# Mutating an antibody Fv against an IrrE N-terminal-like domain protein

Target sequence: MNLRRAFEMAREFSVRIEHADLGTWGAHELRSEYDPSGPVIRVNQRVIESLRANEAAQFISMAVGHELYHHLEHRGDVDRVADRKARERAADAFALELLNQCHFERNEVEPRSWLTEKGF

Starting Fv sequence: VH: QVQLVESGGGSVQPGRSLRLSCEASGFDFEEHVMHWVRQPPGKGLEWVSSINSKGTSTAYADSVKGRFTISRDNARNSLYLQMNSLRLEDTAFYYCAKLYGIFVLPGSALAYWGQGTLVTVSS VL: QSVLTQPPSASGTPGQRVTISCSGSSSNIGRFALYWYQQLPGTAPKLLIYRNSGRPSGVPDRFSGSRSGTSASLAISGLRSEDEADYYCAAVYFRSVATVVFGTGTKVTVL

Predicted structure:
Amino acid sequence: MNLRRAFEMAREFSVRIEHADLGTWGAHELRSEYDPSGPVIRVNQRVIESLRANEAAQFISMAVGHELYHHLEHRGDVDRVADRKARERAADAFALELLNQCHFERNEVEPRSWLTEKGF
Amino acid sequence: QVQLVESGGGSVQPGRSLRLSCEASGFDFEEHVMHWVRQPPGKGLEWVSSINSKGTSTAYADSVKGRFTISRDNARNSLYLQMNSLRLEDTAFYYCAKLYGIFVLPGSALAYWGQGTLVTVSS
Amino acid sequence: QSVLTQPPSASGTPGQRVTISCSGSSSNIGRFALYWYQQLPGTAPKLLIYRNSGRPSGVPDRFSGSRSGTSASLAISGLRSEDEADYYCAAVYFRSVATVVFGTGTKVTVL
């Protein structure tokens, strides 16, 4: 599992990553958001705080990868798909692809260490 | 049917310029990343340049950087390659191509290539 | 730019299995999915394999792709005379826009 790849790619595209409470009523259902005006990816702190360290690390990596796909869409770097549900499935598949990318060296990280490193 | 039709190839002396054009039809050209790929006669494929669907970002192979310029006109469904300061090693078939980015949606794994246009650089 | 290395040639008799390797560095192959292109004599390349192992519609199942670490493989089982072609692996990199690196190419000969 490659927890770092989505963050590496966000840095390559100069996309900021923040954690924030993403609203009172929608916060429980909203995992993350992409704001093209930053550009910035925001991960819902309420969801992070509800998870154990290993679950939180995976959630954050998946959320960043998902919203990064929407950044690529906004830039015109991936082919556009008109169907919104198909675009959301593509964003999830993209995030999973980044999470599962293989390296020659071990990609295992201690979840609490990684969370501290990323400021969560 | 999808078509990519290149034009503008020809024979020129070193140091001269050429402009290649590619006319696209049969797909929503403005929604795709586009590429130029070249192949010297009897040799392998070499990526030359890419441009994103909005035309806001480009990339070039080191061998052509500073000499070649990729551009697009989405209203005309057209892709261009301006080739300046041509060298003997630029002799190749030049293909206009729709290739995949880093991610391909399930069920939409299609790539398209034109027929190629020959550029010959010789004294 | 020989970043992806392939054997220059491979051969087999009809019905045999031919395997073509594609080797790169950890920064190239390890980051992104691989693609394979077939180029028949005198024609433009055609997509054969996407995302390491996927087959586009119309590509026979005797063509298969796989990847392990920095190496990828294209296998042609049940080799036929019409498979005589050049084969290229390709990796896609993503810096400000998608860029492509092609392998050095393998000429497959059917004996």
């Amino acid at each position: 599992m490659n927890l770092r790849r989505a963050f590496e790619m966000a840095r390559e595209f100069s996309v900021r990553i923040e954690h924030a409470d993403l609203g009172t009523w929608g916060a429980h259902e909203l995992r993350s958001e992409y704001d093209p005006s930053g550009p910035v990816i925001r991960v819902n702190q309420r969801v992070i705080e509800s998870l154990r360290a290993n679950e939180a690390a995976q959630f954050i990596s998946m959320a960043v990868g998902h919203e990064l796909y929407h950044h690529l869409e906004h830039r015109g770097d991936v082919d556009r798909v008109a169907d919104r549900k198909a675009r959301e499935r593509a964003a999830d598949a993209f995030a999973l692809e980044l999470l599962n990318q293989c390296h020659f060296e071990r990609n295992e990280v201690e979840p609490r260490s990684w969370l501290t490193e990323k400021g969560f | 049917q999808v078509q990519l039709v290149e034009s503008g190839g020809g024979s020129v002396q070193p140091g001269r310029s050429l402009r290649l054009s590619c006319e696209a039809s049969g797909f929503d050209f403005e929604e795709h990343v586009m590429h130029w790929v070249r192949q010297p006669p009897g040799k392998g494929l070499e990526w030359v340049s890419s441009i994103n669907s909005k035309g806001t970002s480009t990339a070039y192979a080191d061998s052509v950087k500073g000499r070649f310029t990729i551009s697009r006109d989405n209203a005309r469904n057209s892709l261009y390659l301006q080739m300046n300061s041509l060298r003997l090693e630029d002799t190749a078939f030049y293909y206009c191509a729709k290739l995949y980015g880093i991610f391909v949606l399930p069920g939409s794994a299609l790539a398209y290539w034109g027929q190629g246009t020959l550029v010959t650089v010789s004294s | 730019q020989s970043v992806l290395t392939q054997p220059p040639s491979a051969s087999g008799t009809p019905g045999q299995r031919v395997t073509i390797s594609c080797s790169g560095s950890s920064s190239n192959i390890g980051r992104f999915a691989l693609y394979w292109y077939q180029q028949l004599p005198g024609t433009a390349p055609k997509l054969l394999i996407y995302r390491n192992s996927g087959r586009p519609s119309g590509v026979p199942d005797r063509f298969s792709g796989s990847r392990s670490g920095t190496s990828a493989s294209l296998a042609i089982s049940g080799l036929r005379s019409e498979d005589e072609a050049d084969y290229y692996c390709a990796a896609v990199y993503f810096r400000s826009v998608a860029t492509v690196v092609f392998g050095t190419g393998t000429k497959v000969t059917v004996l």

The target was an IrrE N-terminal-like domain-containing protein from a Vulcanimicrobiota bacterium. Residues are numbered sequentially along each chain, not by an antibody scheme. H: and L: mark the binder's heavy and light chains, and residues without a prefix are the target's.

The site combined a polar stretch from Arg75 to Arg80, mostly loop, with a helical surface bearing Met9, Phe13 and Phe94. In the starting design, CDR-H1 and CDR-H2 lay along the polar stretch, CDR-H3 and CDR-L3 met the helices, and CDR-L1 reached Gln101 and Phe104. All structures and binding effects described here were computed, not measured. Each mutant was compared with its parent sequence, the best design up to that point.

## H:Lys54Val

H:Lys54 hydrogen-bonded to the His74 backbone and lay against Arg75. This CDR-H2 mutation was predicted to give a far worse binder. The mutant could not be placed reliably on the target and was discarded. A short, branched valine probably could not replace lysine's reach or its hydrogen-bond donor.

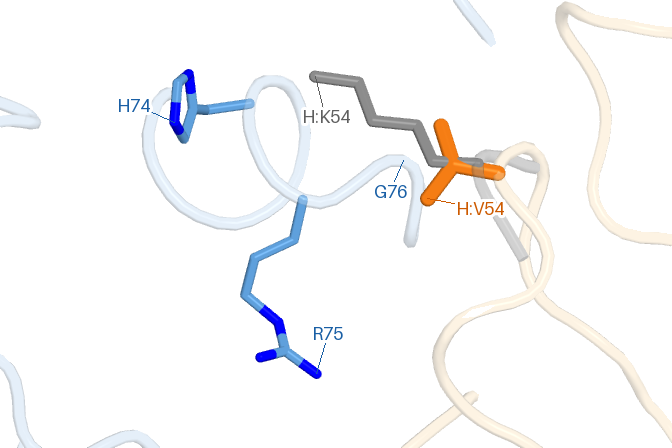
H:Lys54Val near His74, Arg75 and Gly76, with the old side chain gray, the new one orange and target residues blue. Dashes in these pictures mark polar contacts in a single prediction; only those that persist from model to model count as bonds in the text.

## L:Ala98Thr

L:Ala98, in CDR-L3, had no consistent contact with the target. In the threonine mutant, predicted binding was diminished. Threonine grazed Asp77, while H:Lys54 lost its packing against Arg75. The larger residue may have shifted the fit around the loop, and alanine stayed.

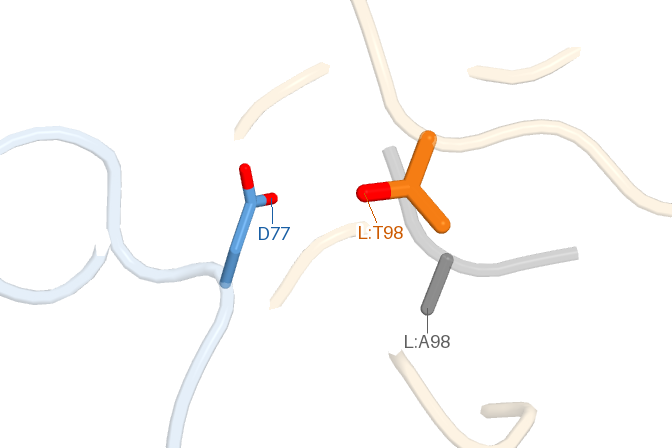
L:Ala98Thr beside Asp77.

## L:Arg31Phe

L:Arg31 made a backbone hydrogen bond to Gln101 but sat near another positive charge, Arg5. Phenylalanine at this CDR-L1 position strengthened predicted binding. The backbone bond survived and no new packing appeared, so relief of charge repulsion was the likely benefit. The mutant became the parent sequence.

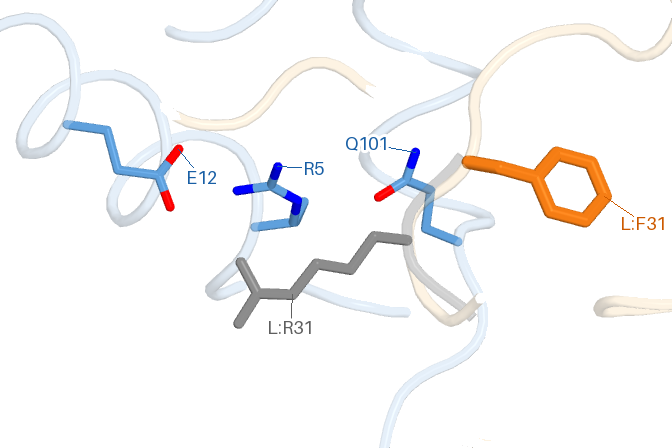
L:Arg31Phe with Arg5, Glu12 and Gln101.

## H:Ser53Ala, H:Lys54Thr, H:Phe103His and L:Phe94Tyr

H:Ser53 hydrogen-bonded to Gly76, and H:Lys54 engaged His74 and Arg75. H:Phe103 rested against Tyr69, Ala93, Phe94 and Glu97, and L:Phe94 against Met9, Phe13, Leu72 and Asp77. Compared with the parent sequence, these mutations produced far looser predicted binding.

No dependable bound arrangement emerged, and the set was dropped. It altered hydrogen-bonding side chains in CDR-H2 while adding polarity to largely hydrophobic contacts. Either could have hurt, but no mutation could be singled out.

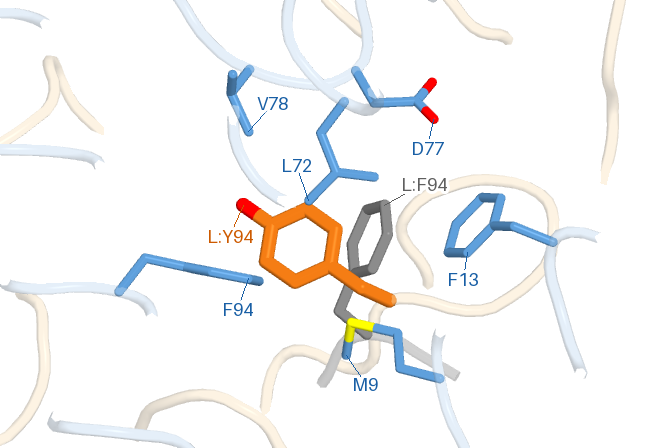
L:Phe94Tyr among Met9, Phe13, Leu72, Asp77, Val78 and Phe94.

## H:Thr56Leu, H:Ile102Thr, L:Phe32Asp and L:Phe94Met

H:Thr56 brushed Arg75, and H:Ile102 contacted Val78 and Phe94. L:Phe32 covered Met9, Phe94, Glu97 and Leu98, while L:Phe94 met Met9, Phe13, Leu72 and Asp77. Spread over both chains, the mutations gave a far worse predicted binder and were not kept.

H:Leu56 found no lasting partner, H:Thr102 met Asp79, and L:Met94 packed only against Met9. L:Asp32 formed a salt bridge with Arg5 and a hydrogen bond to Gln101. The new polar contacts apparently could not repay the combined loss of hydrophobic packing.

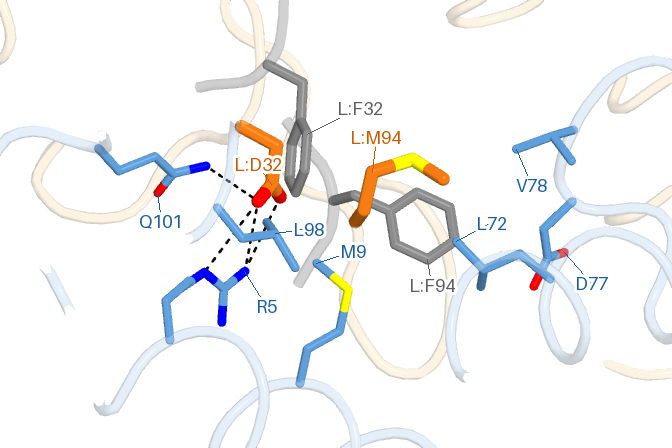
L:Phe94Met and L:Phe32Asp with Arg5, Met9, Leu72, Leu98 and Gln101.

## H:Ser57Gly

H:Ser57, in CDR-H2, made only glancing contact with Arg75. In the glycine mutant, predicted binding was preserved. The contact disappeared, suggesting that the serine side chain had contributed little. The parent sequence was unchanged.

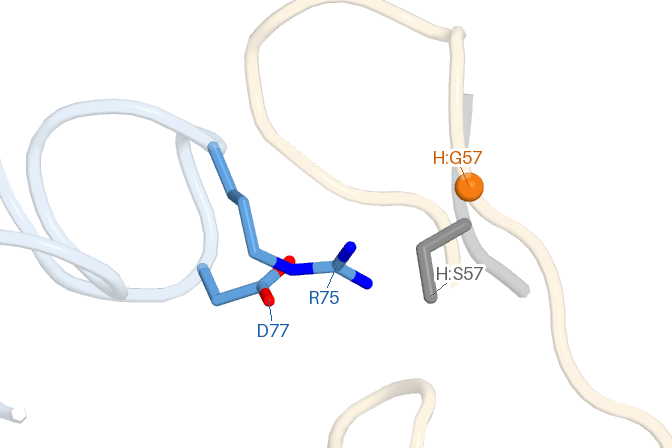
H:Ser57Gly near Arg75 and Asp77.

## H:Ser57Asp

The same serine at the edge of Arg75 was next replaced by aspartate. This mutation left predicted binding about as it was, so serine remained. H:Asp57 did form a salt bridge with Arg75, but the cost of stripping water from the charges may have cancelled their attraction.

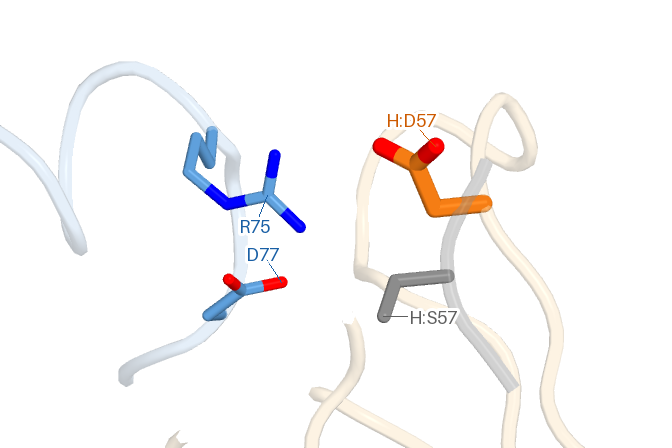
H:Ser57Asp near Arg75 and Asp77.

## H:Ser53Arg

H:Ser53 engaged only Gly76, through packing and hydrogen bonds. Relative to the parent sequence, arginine produced tighter predicted binding and was carried forward.

H:Arg53 kept the backbone-to-backbone bond with Gly76, added hydrogen bonds to the backbones of Glu73 and Val78, and lay along Asp79 and Arg80. H:Phe103 meanwhile lost its packing against Tyr69, Ala93 and Phe94. A broader hold on the loop probably outweighed that loss.

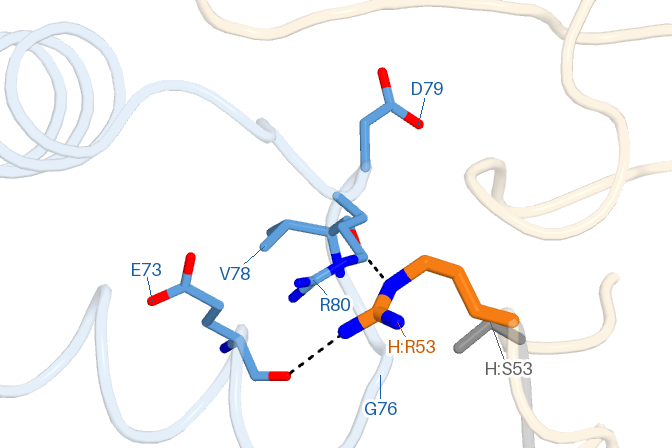
H:Ser53Arg with Glu73, Gly76, Val78, Asp79 and Arg80.

## H:Phe103Tyr, L:Phe94Gln, L:Arg95Asn and L:Ser96Gly

H:Phe103 now lay against Arg89 and Ala90, and L:Phe94 against Phe13, Leu72, Val78 and Phe94. L:Arg95 skimmed Phe13, and L:Ser96 made a backbone hydrogen bond to Arg75. These CDR-H3 and CDR-L3 mutations were predicted to make a better binder, and all entered the parent sequence.

H:Tyr103 rested on Val81. L:Gln94 hydrogen-bonded to the Asp77 backbone while still contacting Phe94, L:Asn95 hydrogen-bonded to Arg5, and L:Gly96 touched the target only lightly. Elsewhere, H:Lys54 gained packing against Gly76, H:His32 lost its bond to Asp79, and a backbone bond to Gln101 passed from L:Phe32 to L:Gly30. Well-placed neutral amides may have helped, but the gain belonged to the whole set.

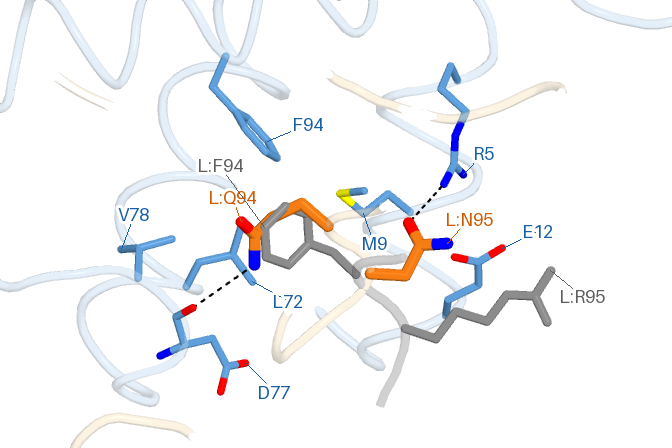
L:Phe94Gln and L:Arg95Asn with Arg5, Met9, Asp77, Val78 and Phe94.

## H:Ser57Leu

In this parent sequence, H:Ser57 lightly touched Arg75 and Asp77. The leucine mutant showed diminished predicted binding and was set aside. Leucine made the same faint contacts, while H:Lys54 lost Gly76 and L:Asn52 gained a hydrogen bond to Glu97. Since glycine and aspartate had been tolerated earlier, hydrophobic bulk beside charged residues was a plausible problem.

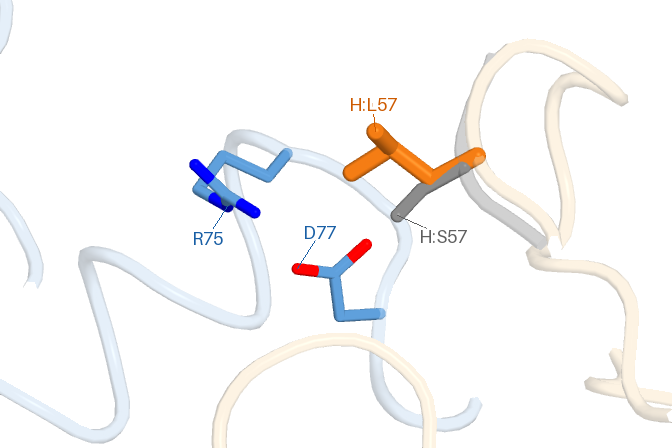
H:Ser57Leu near Arg75 and Asp77.

## H:Arg53Trp

H:Arg53 bonded to the backbones of Glu73, Gly76 and Val78 and packed along the loop, close to the like charge of Arg80. Tryptophan here left predicted binding essentially unchanged, and arginine stayed. The ring kept the packing and the Val78 bond, and the backbone still held Gly76. Losing the Glu73 bond may have been balanced by removing the repulsion.

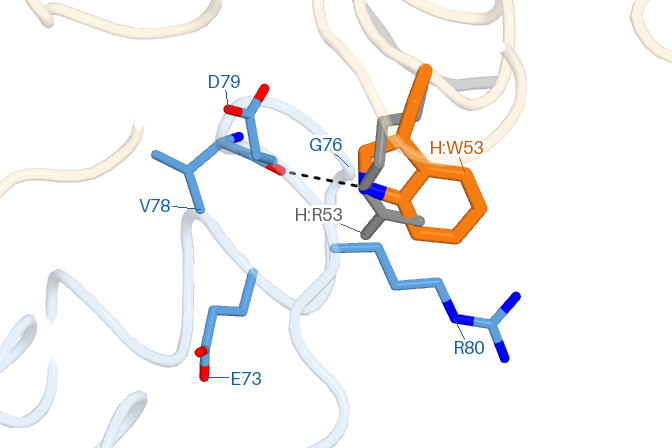
H:Arg53Trp with Glu73, Gly76, Val78, Asp79 and Arg80.

## L:Ile29Asn

L:Ile29, in CDR-L1, sat against Cys102 and Phe104. Compared with the parent sequence, asparagine produced equivalent predicted binding and was not adopted. It kept the Phe104 contact and hydrogen-bonded to the Cys102 backbone, apparently an even trade for the lost packing.

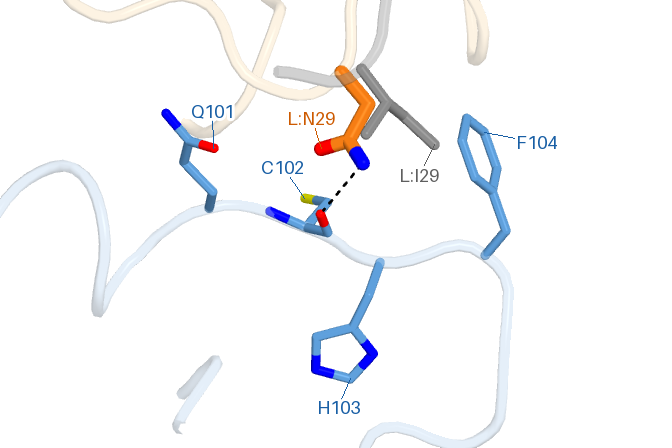
L:Ile29Asn beside Gln101, Cys102, His103 and Phe104.

## H:Tyr103Phe, L:Phe31Arg, L:Asn95Arg and L:Gly96Ser

H:Tyr103 contacted Val81, the L:Phe31 backbone bonded to Gln101, L:Asn95 bonded to Arg5, and L:Gly96 grazed Phe13, Leu72 and Asp77. Restoring the starting residues at these positions gave a worse predicted binder, so the parent sequence stood.

L:Arg31 kept the Gln101 bond, but the other restored residues made only faint contacts, and the Arg5 bond and Val81 packing were gone. Returning positive charge to the region facing Arg5 may have hurt, consistent with L:Arg31Phe, although this mutant did not isolate the cause.

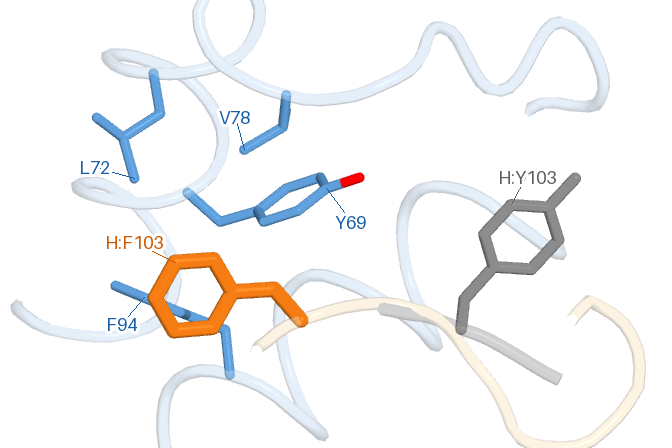
H:Tyr103Phe with Tyr69, Leu72, Val78 and Phe94, with the old binder superimposed on the new pose.

## H:Lys98Thr

H:Lys98, in CDR-H3, formed a salt bridge with Asp79. In the threonine mutant, predicted binding was preserved. Threonine made no persistent contact, but H:His32 gained packing against Asp79 and H:Tyr103 against Tyr69. Either the bridge was worth little or these adjustments compensated for it. Lysine was retained.

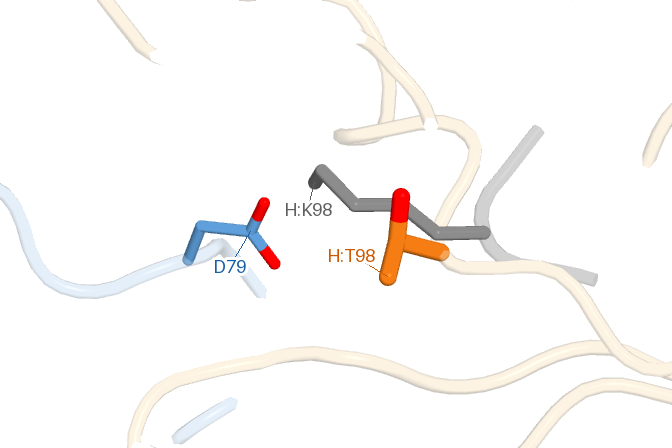
H:Lys98Thr near Asp79.

## H:Asn52Arg

H:Asn52 nestled against Gly76 and Asp77, hydrogen-bonding to Asp77 and to the Arg75 backbone. Arginine at this CDR-H2 position greatly weakened predicted binding and was rejected. No reliable complex was obtained. Although Asp77 offered an opposite charge, arginine was probably too long for the space where asparagine had made its bonds.

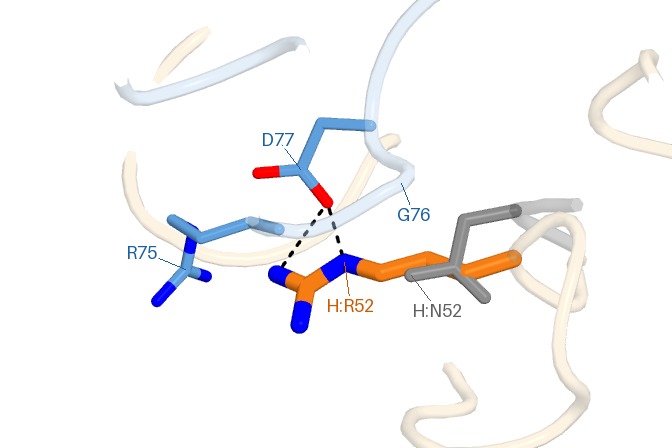
H:Asn52Arg with Arg75, Gly76 and Asp77.

## H:Tyr103Phe

H:Tyr103, which leaned on Val81, was now mutated alone. Against the parent sequence, phenylalanine produced equivalent predicted binding, and tyrosine stayed. The ring moved to Arg89 and Ala90, so the hydroxyl appeared dispensable. This suggested that the earlier combined reversion had suffered from its light-chain mutations, or from their interplay with this one.

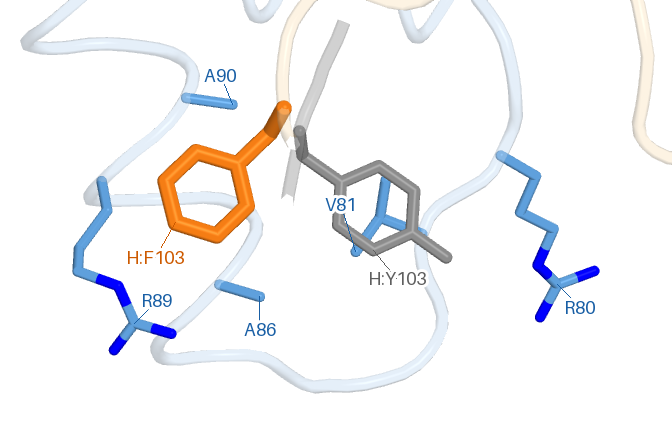
H:Tyr103Phe among Arg80, Val81, Ala86, Arg89 and Ala90.

## L:Gly96His

L:Gly96 lay just within reach of Phe13, Leu72 and Asp77. This CDR-L3 mutation was predicted to be a neutral change and was not carried forward. Histidine packed against Phe13 and Arg75, but L:Asn95 lost its hydrogen bond to Arg5, which may have offset the gain.

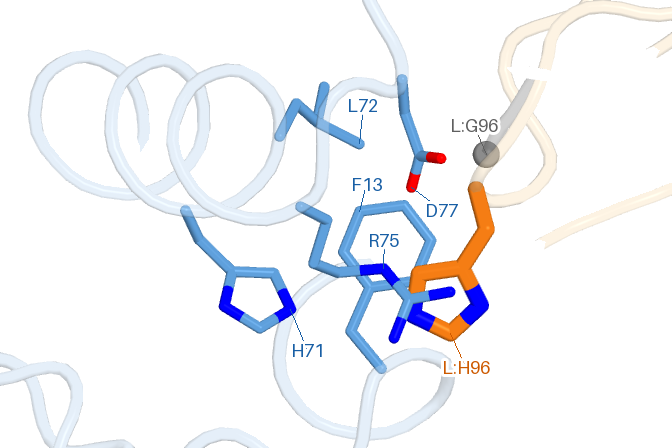
L:Gly96His with Phe13, His71, Leu72, Arg75 and Asp77.

## The final design

Best sequence overall: VH: QVQLVESGGGSVQPGRSLRLSCEASGFDFEEHVMHWVRQPPGKGLEWVSSINRKGTSTAYADSVKGRFTISRDNARNSLYLQMNSLRLEDTAFYYCAKLYGIYVLPGSALAYWGQGTLVTVSS VL: QSVLTQPPSASGTPGQRVTISCSGSSSNIGFFALYWYQQLPGTAPKLLIYRNSGRPSGVPDRFSGSRSGTSASLAISGLRSEDEADYYCAAVYQNGVATVVFGTGTKVTVL

This design carried H:Ser53Arg, H:Phe103Tyr, L:Arg31Phe, L:Phe94Gln, L:Arg95Asn and L:Ser96Gly. It was predicted to be a far better binder than the starting Fv, and its interface was modelled with confidence.

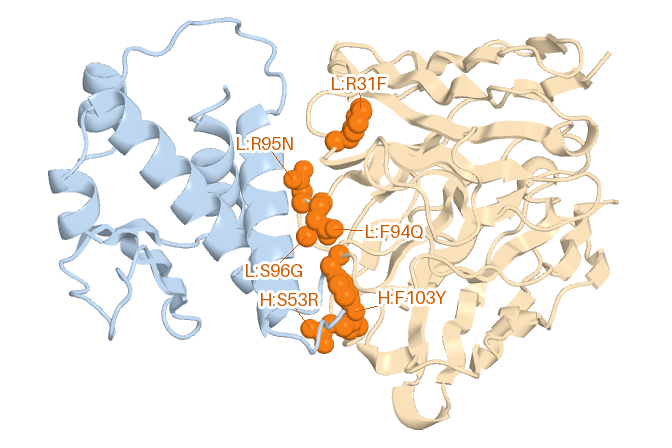
The whole final complex, with the target pale blue, the binder pale orange and side chains that differ from the start as orange spheres.

## What this target wants from a binder

The predictions favored a CDR-H2 that hydrogen-bonded to the target backbone between Glu73 and Val78. That meant a compact asparagine at H:52, a large side chain able to donate a hydrogen bond at H:53 (arginine or tryptophan), and the long lysine at H:54.

On the light chain, they favored uncharged phenylalanine over arginine at L:31, near Arg5, and the combination of L:Gln94, L:Asn95 and L:Gly96. L:Phe32 and H:Ile102 supplied hydrophobic packing, though neither was tested alone, and either tyrosine or phenylalanine served at H:103.

The predictions argued against arginine at H:52, valine at H:54, leucine at H:57, threonine at L:98, and making several hydrophobic contacts polar without a compensating fit. Adding a salt bridge at H:57 or removing one at H:98 changed little. Overall, they favored side chains sized to reach the target's backbone over simple pairing of opposite charges.